Substitutions in an antibody Fv against a bacterial thioesterase

The starting design was an antibody Fv, a pair of heavy and light variable domains, modelled against an acyl-CoA thioesterase from Burkholderia ubonensis. Nothing here was measured: the structures were predicted, and each outcome reflects a computed score for the interface. Residues are numbered sequentially along each chain, not by an antibody convention.

Target, possibly one domain of the enzyme: MKQGTILNISRRLVMSKDLNGSHRLFGGTILSWIDEQAYVEAISLLDADNVVTRYISEVEFISGAKVGDVVEVRTVFCKTGRTSITLKVEVFNFTTQKVIATANEVVMVNVDKSGLPLMCKQPHPSVNNDAS

Starting design: VH: QVQLQQSDAELVKPGASVKISCKASGYTDNDYVMHWVKQKPEQGLEWIGYIIMWNGSSKYNEKFKGKATLTADKSSSTAYMQLNSLTSEDSAVYFCKMEGQPYWGQGTTLTVSS VL: DIVMTQSQKFMSTSLGNRVSVTCKASQNIGDVLAWFQQKPGQSPKTLIYSASRRASGVPDRFTGSGSGTDFTLTINNVQSEDLAEYFCQQNIFLKATFGGGTKLEIK

This is the structural model for those sequences.
Amino acid sequence: MKQGTILNISRRLVMSKDLNGSHRLFGGTILSWIDEQAYVEAISLLDADNVVTRYISEVEFISGAKVGDVVEVRTVFCKTGRTSITLKVEVFNFTTQKVIATANEVVMVNVDKSGLPLMCKQPHPSVNNDAS
Amino acid sequence: QVQLQQSDAELVKPGASVKISCKASGYTDNDYVMHWVKQKPEQGLEWIGYIIMWNGSSKYNEKFKGKATLTADKSSSTAYMQLNSLTSEDSAVYFCKMEGQPYWGQGTTLTVSS
Amino acid sequence: DIVMTQSQKFMSTSLGNRVSVTCKASQNIGDVLAWFQQKPGQSPKTLIYSASRRASGVPDRFTGSGSGTDFTLTINNVQSEDLAEYFCQQNIFLKATFGGGTKLEIK
């Protein structure tokens, strides 16, 4: 799978609970959307029963939204490891066609019931573009 | 009706710097991104970078890091691009373009003459 | 980087005809695709965004289609004012790349 491939897109409605008094999405709401979509994609690509978020990079907050806007959460492939996947996530306002926020590195890890890293259940040809 | 008005054409000597402006009239909300694009005569379009108007944060195409500097004046809804250490390769038409909207500036022709 | 390819540099057609301009992305970009029109000596004008949505003021004879890697701009009932160059563009993560352009001649 090529780096930069769009993997999954989800859409959701902006509701009044999602906005602060200055017409901006709460940063925590944006982070929850990023984390949720990364979780969904990681479950699928790693064939995992459970994953945890290891790392979310700096999130750049670019523009806002209004109640009733439709938001797309776009997940983009970066790389896979033995137990993990690294993604980029773009939060995009489909209604206004403006980018709301970006996270350039989100790392999700396949884990067992104890929370320890677990290798993928199915052997996959690893794409090793990692210099380490 | 929104319009992007760019500054006038420039004729400059190699080694100089130039600052091109792009003013958004009829659009006072700074909740947008301004892109800058280069077009050499009879050639395609090349993305330079963007600036987030409300906070002044910018990102650049790697080819233009050190060449271009993007700034914004929120009070006047004006974006600026400074081009440094000009050479004949910088002779082109430069456009501003508002993200997510159909608005392009009219273009600013830069001629770098030896 | 995502490469946008317009394999036809030139196209010729007659008034009233239907013409299709194609664009191919080097990887799946969903519907994150715009089309621009540029007449000689003018700035580009946005025709289509999100692969298929017409910008304000763009005539219905312009339609965009496709998703993923293959995209088409269709011009129905070609008019004399459609003499221009047409570019596709993607900009996921605000990093824009442009197709090489297709010049439409009307004869």
């Amino acid at each position: 799978m090529k780096q930069g491939t769009i993997l999954n897109i989800s859409r959701r409605l902006v509701m009044s609970k999602d906005l602060n008094g200055s017409h901006r999405l709460f940063g925590g709401t944006i982070l929850s959307w990023i984390d949720e979509q990364a979780y969904v994609e990681a479950i699928s690509l790693l064939d995992a029963d459970n994953v945890v978020t290891r790392y979310i990079s700096e999130v750049e907050f670019i523009s806002g939204a209004k109640v009733g806007d439709v938001v797309e959460v776009r997940t983009v492939f970066c790389k896979t490891g033995r137990t993990s996947i690294t993604l980029k996530v773009e939060v995009f306002n489909f209604t206004t066609q403006k980018v709301i926020a970006t996270a350039n590195e989100v790392v999700m890890v396949n884990v067992d019931k104890s929370g320890l890293p677990l290798m993928c259940k199915q052997p996959h040809p690893s794409v090793n573009n990692d210099a380490s | 009706q929104v319009q992007l008005q760019q500054s006038d054409a420039e004729l400059v000597k190699p080694g100089a710097s130039v600052k091109i402006s792009c003013k958004a009239s009829g659009y006072t909300d700074n909740d947008y991104v301004m892109h800058w694009v280069k077009q050499k005569p009879e050639q395609g379009l090349e993305w330079i970078g963007y600036i987030i108007m409300w906070n002044g944060s910018s990102k650049y195409n790697e080819k233009f890091k050190g060449k271009a500097t993007l700034t914004a004046d929120k009070s006047s809804s004006t974006a600026y691009m400074q081009l440094n250490s000009l050479t004949s390769e910088d002779s082109a038409v430069y456009f501003c373009k508002m993200e997510g909207q159909p608005y392009w500036g009219q273009g600013t022709t830069l001629t770098v003459s030896s | 980087d995502i490469v946008m390819t317009q394999s036809q540099k030139f196209m010729s057609t007659s008034l009233g005809n239907r013409v299709s301009v194609t664009c191919k992305a080097s990887q799946n970009i969903g519907d994150v695709l715009a089309w621009f029109q540029q007449k000689p000596g003018q700035s580009p004008k946005t025709l289509i965004y999100s692969a298929s949505r017409r910008a304000s003021g763009v005539p219905d004879r312009f339609t965009g289609s496709g998703s993923g890697t293959d995209f088409t701009l269709t011009i129905n009932n070609v008019q004399s004012e459609d003499l221009a160059e047409y570019f596709c563009q993607q900009n996921i993560f605000l990093k824009a790349t442009f197709g090489g352009g297709t010049k439409l001649e009307i004869k």

The Fv sat across several target strands and their neighbouring loops. Light CDR-L1 ran along the target's N-terminal stretch from Lys2 to Ile6, while CDR-L3 reached the strands carrying Val76, Lys88, Glu90 and Thr102. Heavy CDR-H2 met target Glu60 and Ile62, and both chains touched the target loop from Phe94 to Val99. Each step was compared with the baseline, the best design up to that point.

Step 1. Heavy I52L with light F93Y made the modelled interface deteriorate sharply. Heavy Ile52 in CDR-H2 had rested against target Glu60 and Ile62. Light Phe93 in CDR-L3 had covered target Val76, Lys88, Val89, Glu90 and Thr102, with its backbone hydrogen-bonded to Glu90. Leucine moves a branch point and tyrosine adds a hydroxyl, but the variant could not be placed reliably, so neither could be singled out. The starting design remained the baseline.

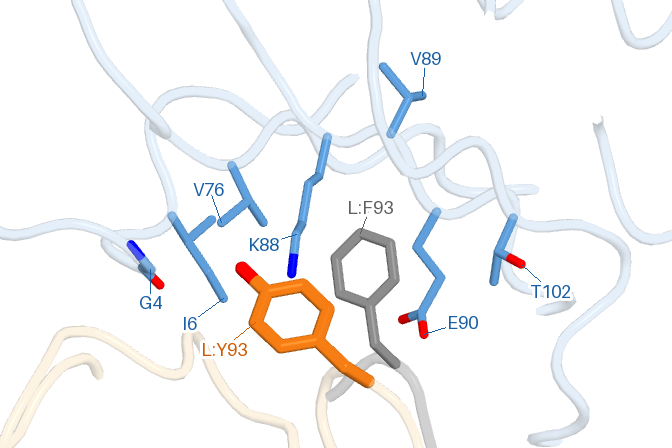
Light F93Y laid onto the earlier pose near target Val76, Lys88, Glu90 and Thr102, with the old side chain gray, the new one orange and target residues blue. These views use one predicted model apiece and draw its polar contacts as dashes; the discussion ignores those that don't recur across predictions.

Step 2. Heavy G100E came out far behind in the prediction. Gly100 in CDR-H3 had only grazed target Thr96 and Gln97, and with glutamate the model found no dependable pose. Glycine allows backbone shapes that other residues resist, so the loop may have needed its flexibility or small size. The substitution was dropped.

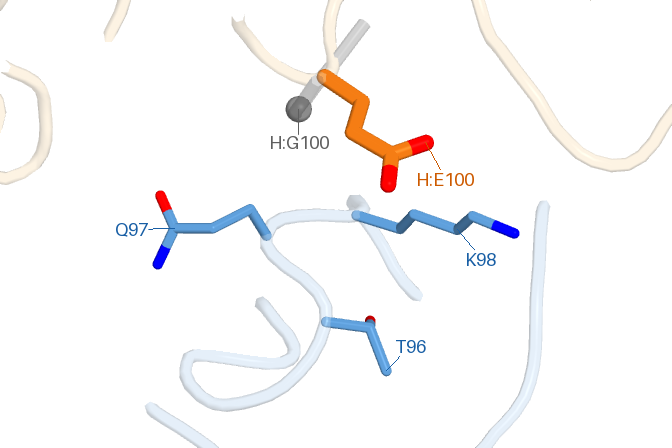
Heavy G100E beside target Thr96, Gln97 and Lys98.

Step 3. Light I92R was greatly inferior by the score and was discarded. Ile92 in CDR-L3 had packed against target Ile6, whereas the arginine variant had no trustworthy placement. A long, charged side chain was probably a poor replacement for a compact hydrophobic one here.

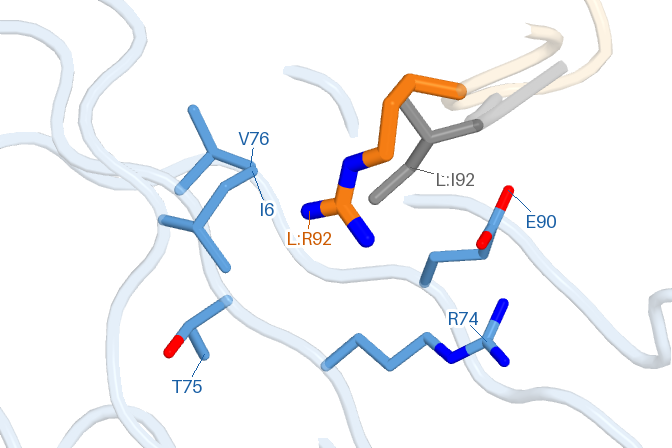
Light I92R with target Ile6, Arg74, Val76 and Glu90.

Step 4. With light D31E and light F93L, the modelled interface improved. Asp31 in CDR-L1 had sat close to target Glu72, negative charge against negative charge, while Glu31 made no consistent target contact. Leu93 gave up the phenylalanine's contact with target Val89 but kept Val76, Lys88, Glu90 and Thr102, along with the backbone hydrogen bond. Relief of repulsion or a better fit for leucine could explain the gain. Both substitutions entered the baseline.

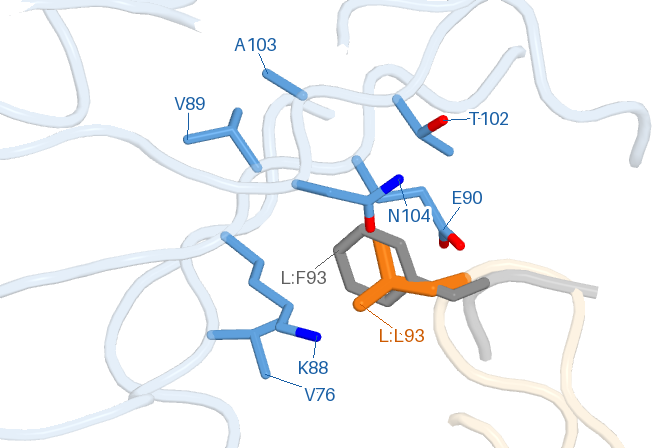
Light F93L among target Val76, Lys88, Val89, Glu90 and Thr102.

Step 5. Heavy E99Q came out ahead in the prediction and was carried forward. Glu99 in CDR-H3 had leaned on target Lys98 and hydrogen-bonded to the backbone of Val99. Glutamine kept both interactions and also bonded to the backbone of target Gln97. Its amide can donate hydrogen bonds as well as accept them, which likely suited this loop's backbone better than a carboxylate did.

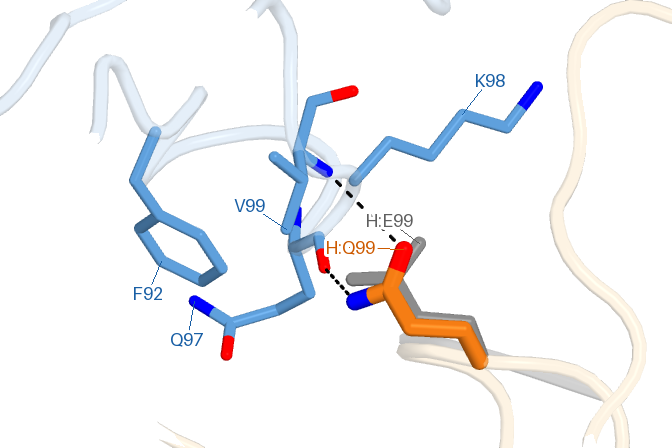
Heavy E99Q next to target Gln97, Lys98 and Val99.

Step 6. Light V32Q was inferior by the score. Val32 in CDR-L1 had touched target Ile6, and glutamine kept that contact while packing against and hydrogen-bonding to target Arg74. Elsewhere, heavy Asn55 gained a hydrogen bond to target Glu60. However, heavy Asp31 traded its salt bridge with target Lys98 for a backbone hydrogen bond, and heavy Gln99 stopped packing against that lysine. Those distant losses may have outweighed the local gain, and valine stayed.

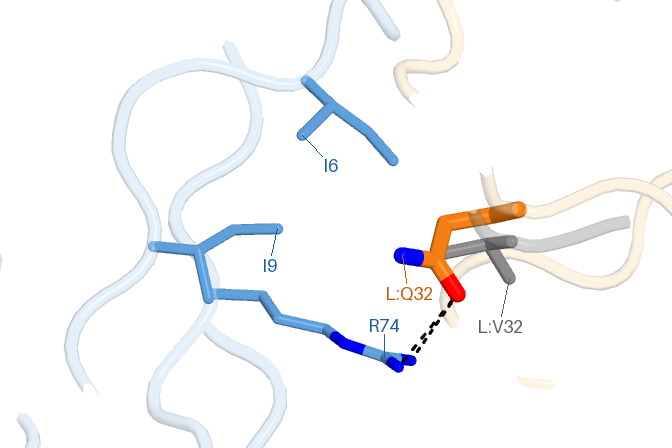
Light V32Q with target Ile6, Ile9 and Arg74.

Step 7. Heavy Q99D together with heavy G100E fell behind the baseline in the prediction. The shorter Asp99 only brushed target Gln97 and Val99, losing glutamine's hydrogen bonds to their backbone and its packing against Lys98. Glu100 now lay against that lysine, and heavy Trp54 gained a hydrogen bond to the backbone of target Phe61. The lost glutamine bonds were a plausible cause, though G100E had already fared badly alone. Neither substitution was kept.

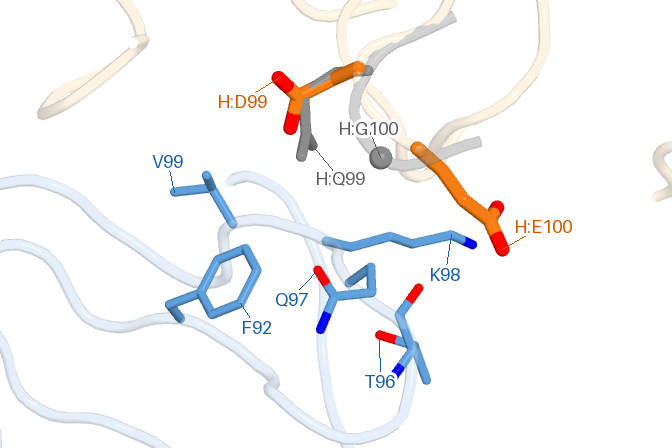
Heavy Q99D and G100E along the target loop from Thr96 to Val99.

Step 8. Heavy I52F and light I92E brought a steep deterioration of the modelled interface. One put a bulky ring where isoleucine had met target Glu60 and Ile62, and the other put a charge where isoleucine had met target Ile6. No reliable pose emerged to show which mattered more, and the baseline stood.

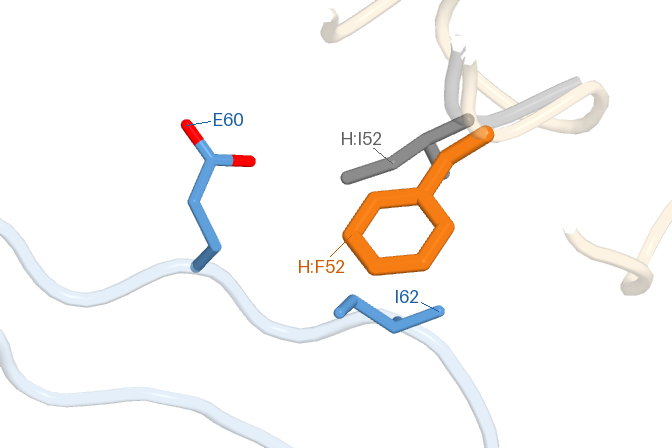
Heavy I52F laid onto the earlier pose beside target Glu60 and Ile62.

Step 9. Light N28K with light G30L, both in CDR-L1, proved superior by the score. Lys28 preserved the asparagine's backbone-to-backbone hydrogen bond with target Ile6, an interaction that needs no particular side chain. Gly30 had hardly reached Ile6, but Leu30 packed against target Ile6, Asn8 and Ile9. Nearby, light Ile29 settled onto Ile6, light Glu31 formed a salt bridge with target Arg11, and light Ile92 gained contact with target Arg74. Leucine filling a partly hydrophobic space seemed the likelier explanation, though it was not tested alone. The pair joined the baseline.

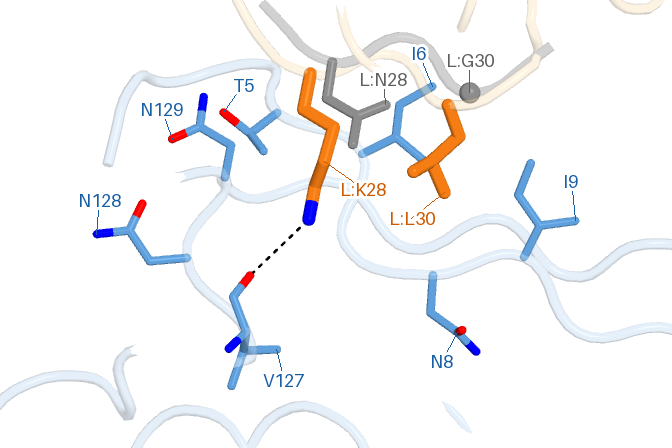
Light N28K and G30L alongside target Thr5, Ile6, Asn8 and Ile9.

Step 10. Light I92M made the modelled interface deteriorate. Methionine touched the same target residues as isoleucine now did, Ile6, Arg74, Val76 and Glu90, so the local contacts did not explain the result. The salt bridge from light Glu31 to target Arg11 disappeared, perhaps because the more flexible side chain supported the neighbouring loop less well. Isoleucine was retained.

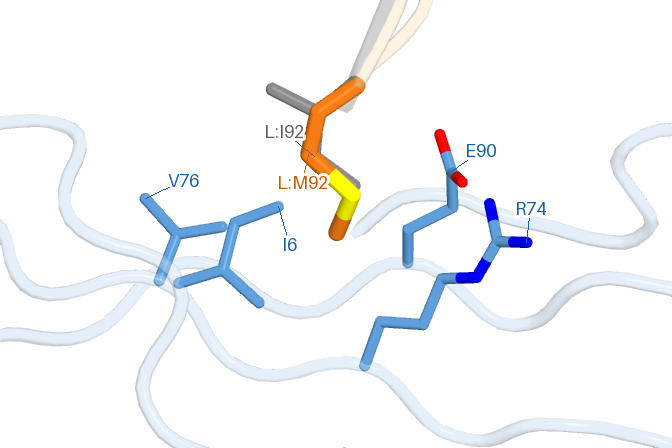
Light I92M among target Ile6, Arg74, Val76 and Glu90.

Step 11. Heavy D29E combined with light L93I came out far behind in the prediction. Heavy Asp29 in CDR-H1 had formed a salt bridge with target Lys98, but glutamate held no stable contact. Light Ile93 merely skimmed target Ile6, Val76 and Glu90, losing leucine's packing and backbone hydrogen bond. The pose shifted, and light Ser26 and Gln27 let go of target Lys2 and Gln3. New contacts with target Gly4, Ile6 and Phe61 apparently could not compensate, and both substitutions were set aside.

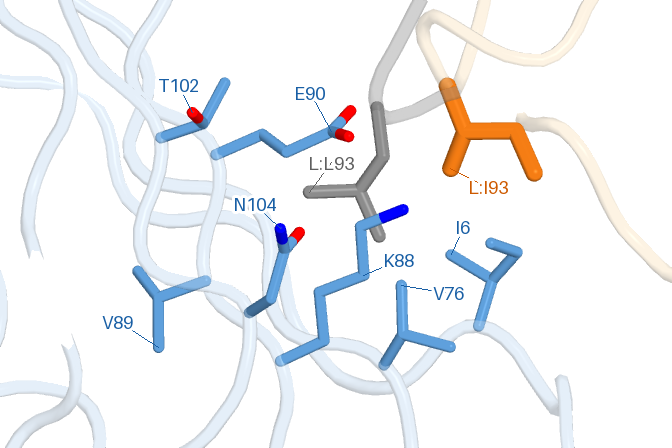
Light L93I with target Ile6, Val76, Lys88, Glu90 and Thr102.

Step 12. Heavy W54L and light Q27W were, as a pair, much inferior by the score. Heavy Trp54 in CDR-H2 had hydrogen-bonded to the backbone of target Ile62, whereas leucine, with no side-chain donor, made no lasting contact. Light Trp27 kept the hydrogen bond to the backbone of target Gln3 and packed along Lys2, Gln3 and Gly4, but left Thr5. Light Glu31 also lost its salt bridge with target Arg11, and light Ile92 lost target Val76. Damage in both chains may have contributed, and the baseline was unchanged.

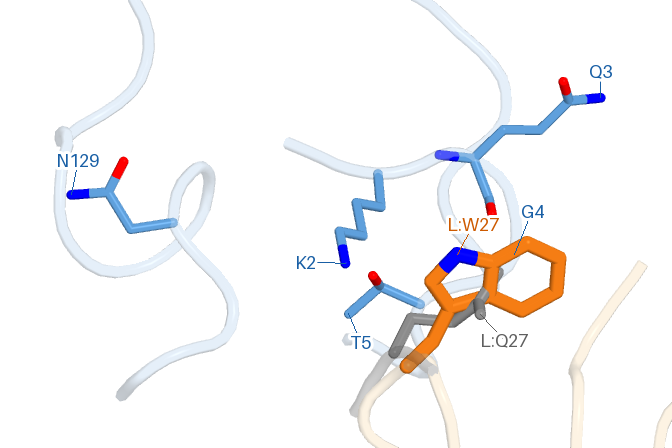
Light Q27W against target Lys2, Gln3, Gly4 and Thr5.

Step 13. After heavy I52N and light L94F, the modelled interface deteriorated severely. The small, polar Asn52 was only in glancing contact with target Glu60, Phe61 and Ile62. Light Phe94 in CDR-L3 kept leucine's contact with target Val99 and extended to Ile62. Heavy Tyr50 and Lys59 gained polar interactions with target Glu60, but heavy Trp54 and Gln99 lost their hydrogen bonds to the backbone of Ile62 and Gln97, respectively. Poorer packing at heavy position 52, crowding by the new ring, or both may have been responsible. Neither substitution was adopted.

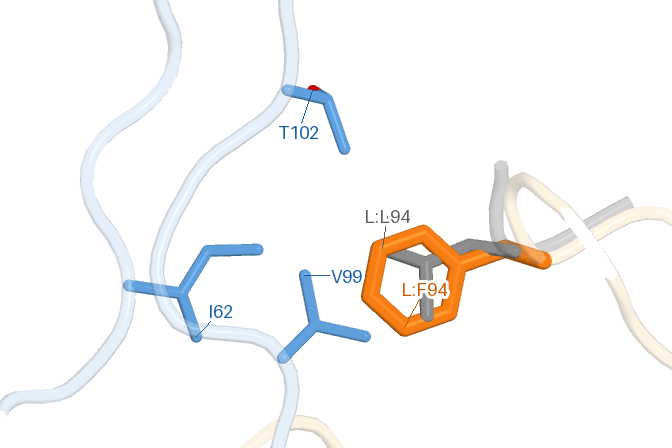
Light L94F near target Ile62, Val99 and Thr102.

Step 14. Light I92E with light L94A landed far behind in the prediction. Ile92 had packed against target Ile6, Arg74, Val76 and Glu90, and Leu94 against target Val99. Adding a charge at one site and trimming the other probably stripped CDR-L3 of useful hydrophobic surface, though the model gave no credible pose to check. The baseline held.

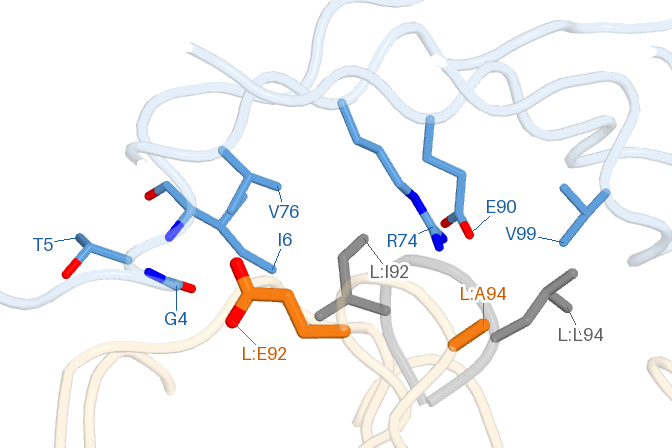
Light I92E and L94A laid onto the earlier pose near target Ile6, Arg74, Val76, Glu90 and Val99.

Step 15. Light L93I on its own was far inferior by the score and was not kept. As in step 11, leucine's packing against target Val76, Lys88, Glu90 and Thr102 gave way to faint contact with Ile6, Val76 and Glu90, and the backbone hydrogen bond vanished. Light Gln27 also left target Thr5. Heavy Trp54 gained contact with target Phe61, and light Lys95 no longer sat near the like-charged target Lys88, but neither made up the loss. Isoleucine branches closer to the backbone than leucine or phenylalanine, which may have kept it from seating on these strands.

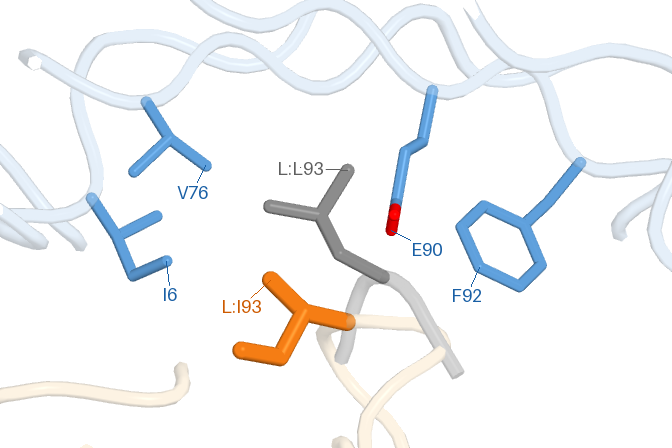
Light L93I near target Ile6, Val76, Glu90 and Phe92, with the old binder laid onto the new pose.

The best design overall came from step 9 and carried heavy E99Q with light N28K, G30L, D31E and F93L. It came out far ahead of the start, with a confidently predicted interface.

Final design: VH: QVQLQQSDAELVKPGASVKISCKASGYTDNDYVMHWVKQKPEQGLEWIGYIIMWNGSSKYNEKFKGKATLTADKSSSTAYMQLNSLTSEDSAVYFCKMQGQPYWGQGTTLTVSS VL: DIVMTQSQKFMSTSLGNRVSVTCKASQKILEVLAWFQQKPGQSPKTLIYSASRRASGVPDRFTGSGSGTDFTLTINNVQSEDLAEYFCQQNILLKATFGGGTKLEIK

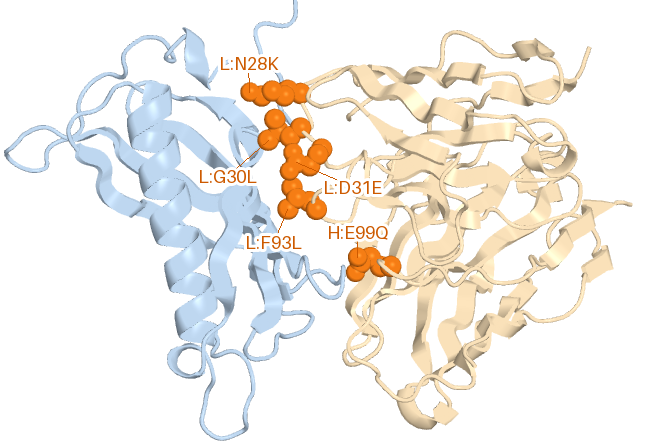
The whole final complex, with the target pale blue, the binder pale orange and side chains that differ from the start as orange spheres.

For this target, the predictions favored hydrophobic light-chain side chains of specific shape: isoleucine at 92 between target Ile6 and Val76, leucine at 93 across the strands, and valine at 32. Leucine at light 30, covering target Ile6 and Ile9, and glutamate at light 31, near Arg11, each arrived in a successful pair. On the heavy chain, the predictions favored glutamine at 99, bonding to the backbone of target Gln97 and Val99, with glycine beside it. They also supported keeping heavy Asp29 near target Lys98, heavy Ile52 and Trp54 at Ile62, and light Leu94 at Val99, although these were only ever changed in pairs. The substitutions to avoid, by the predictions, were a charge or methionine at light 92, isoleucine at light 93, glutamate at heavy 100, and glutamine at light 32, whose new hydrogen bond came with losses elsewhere.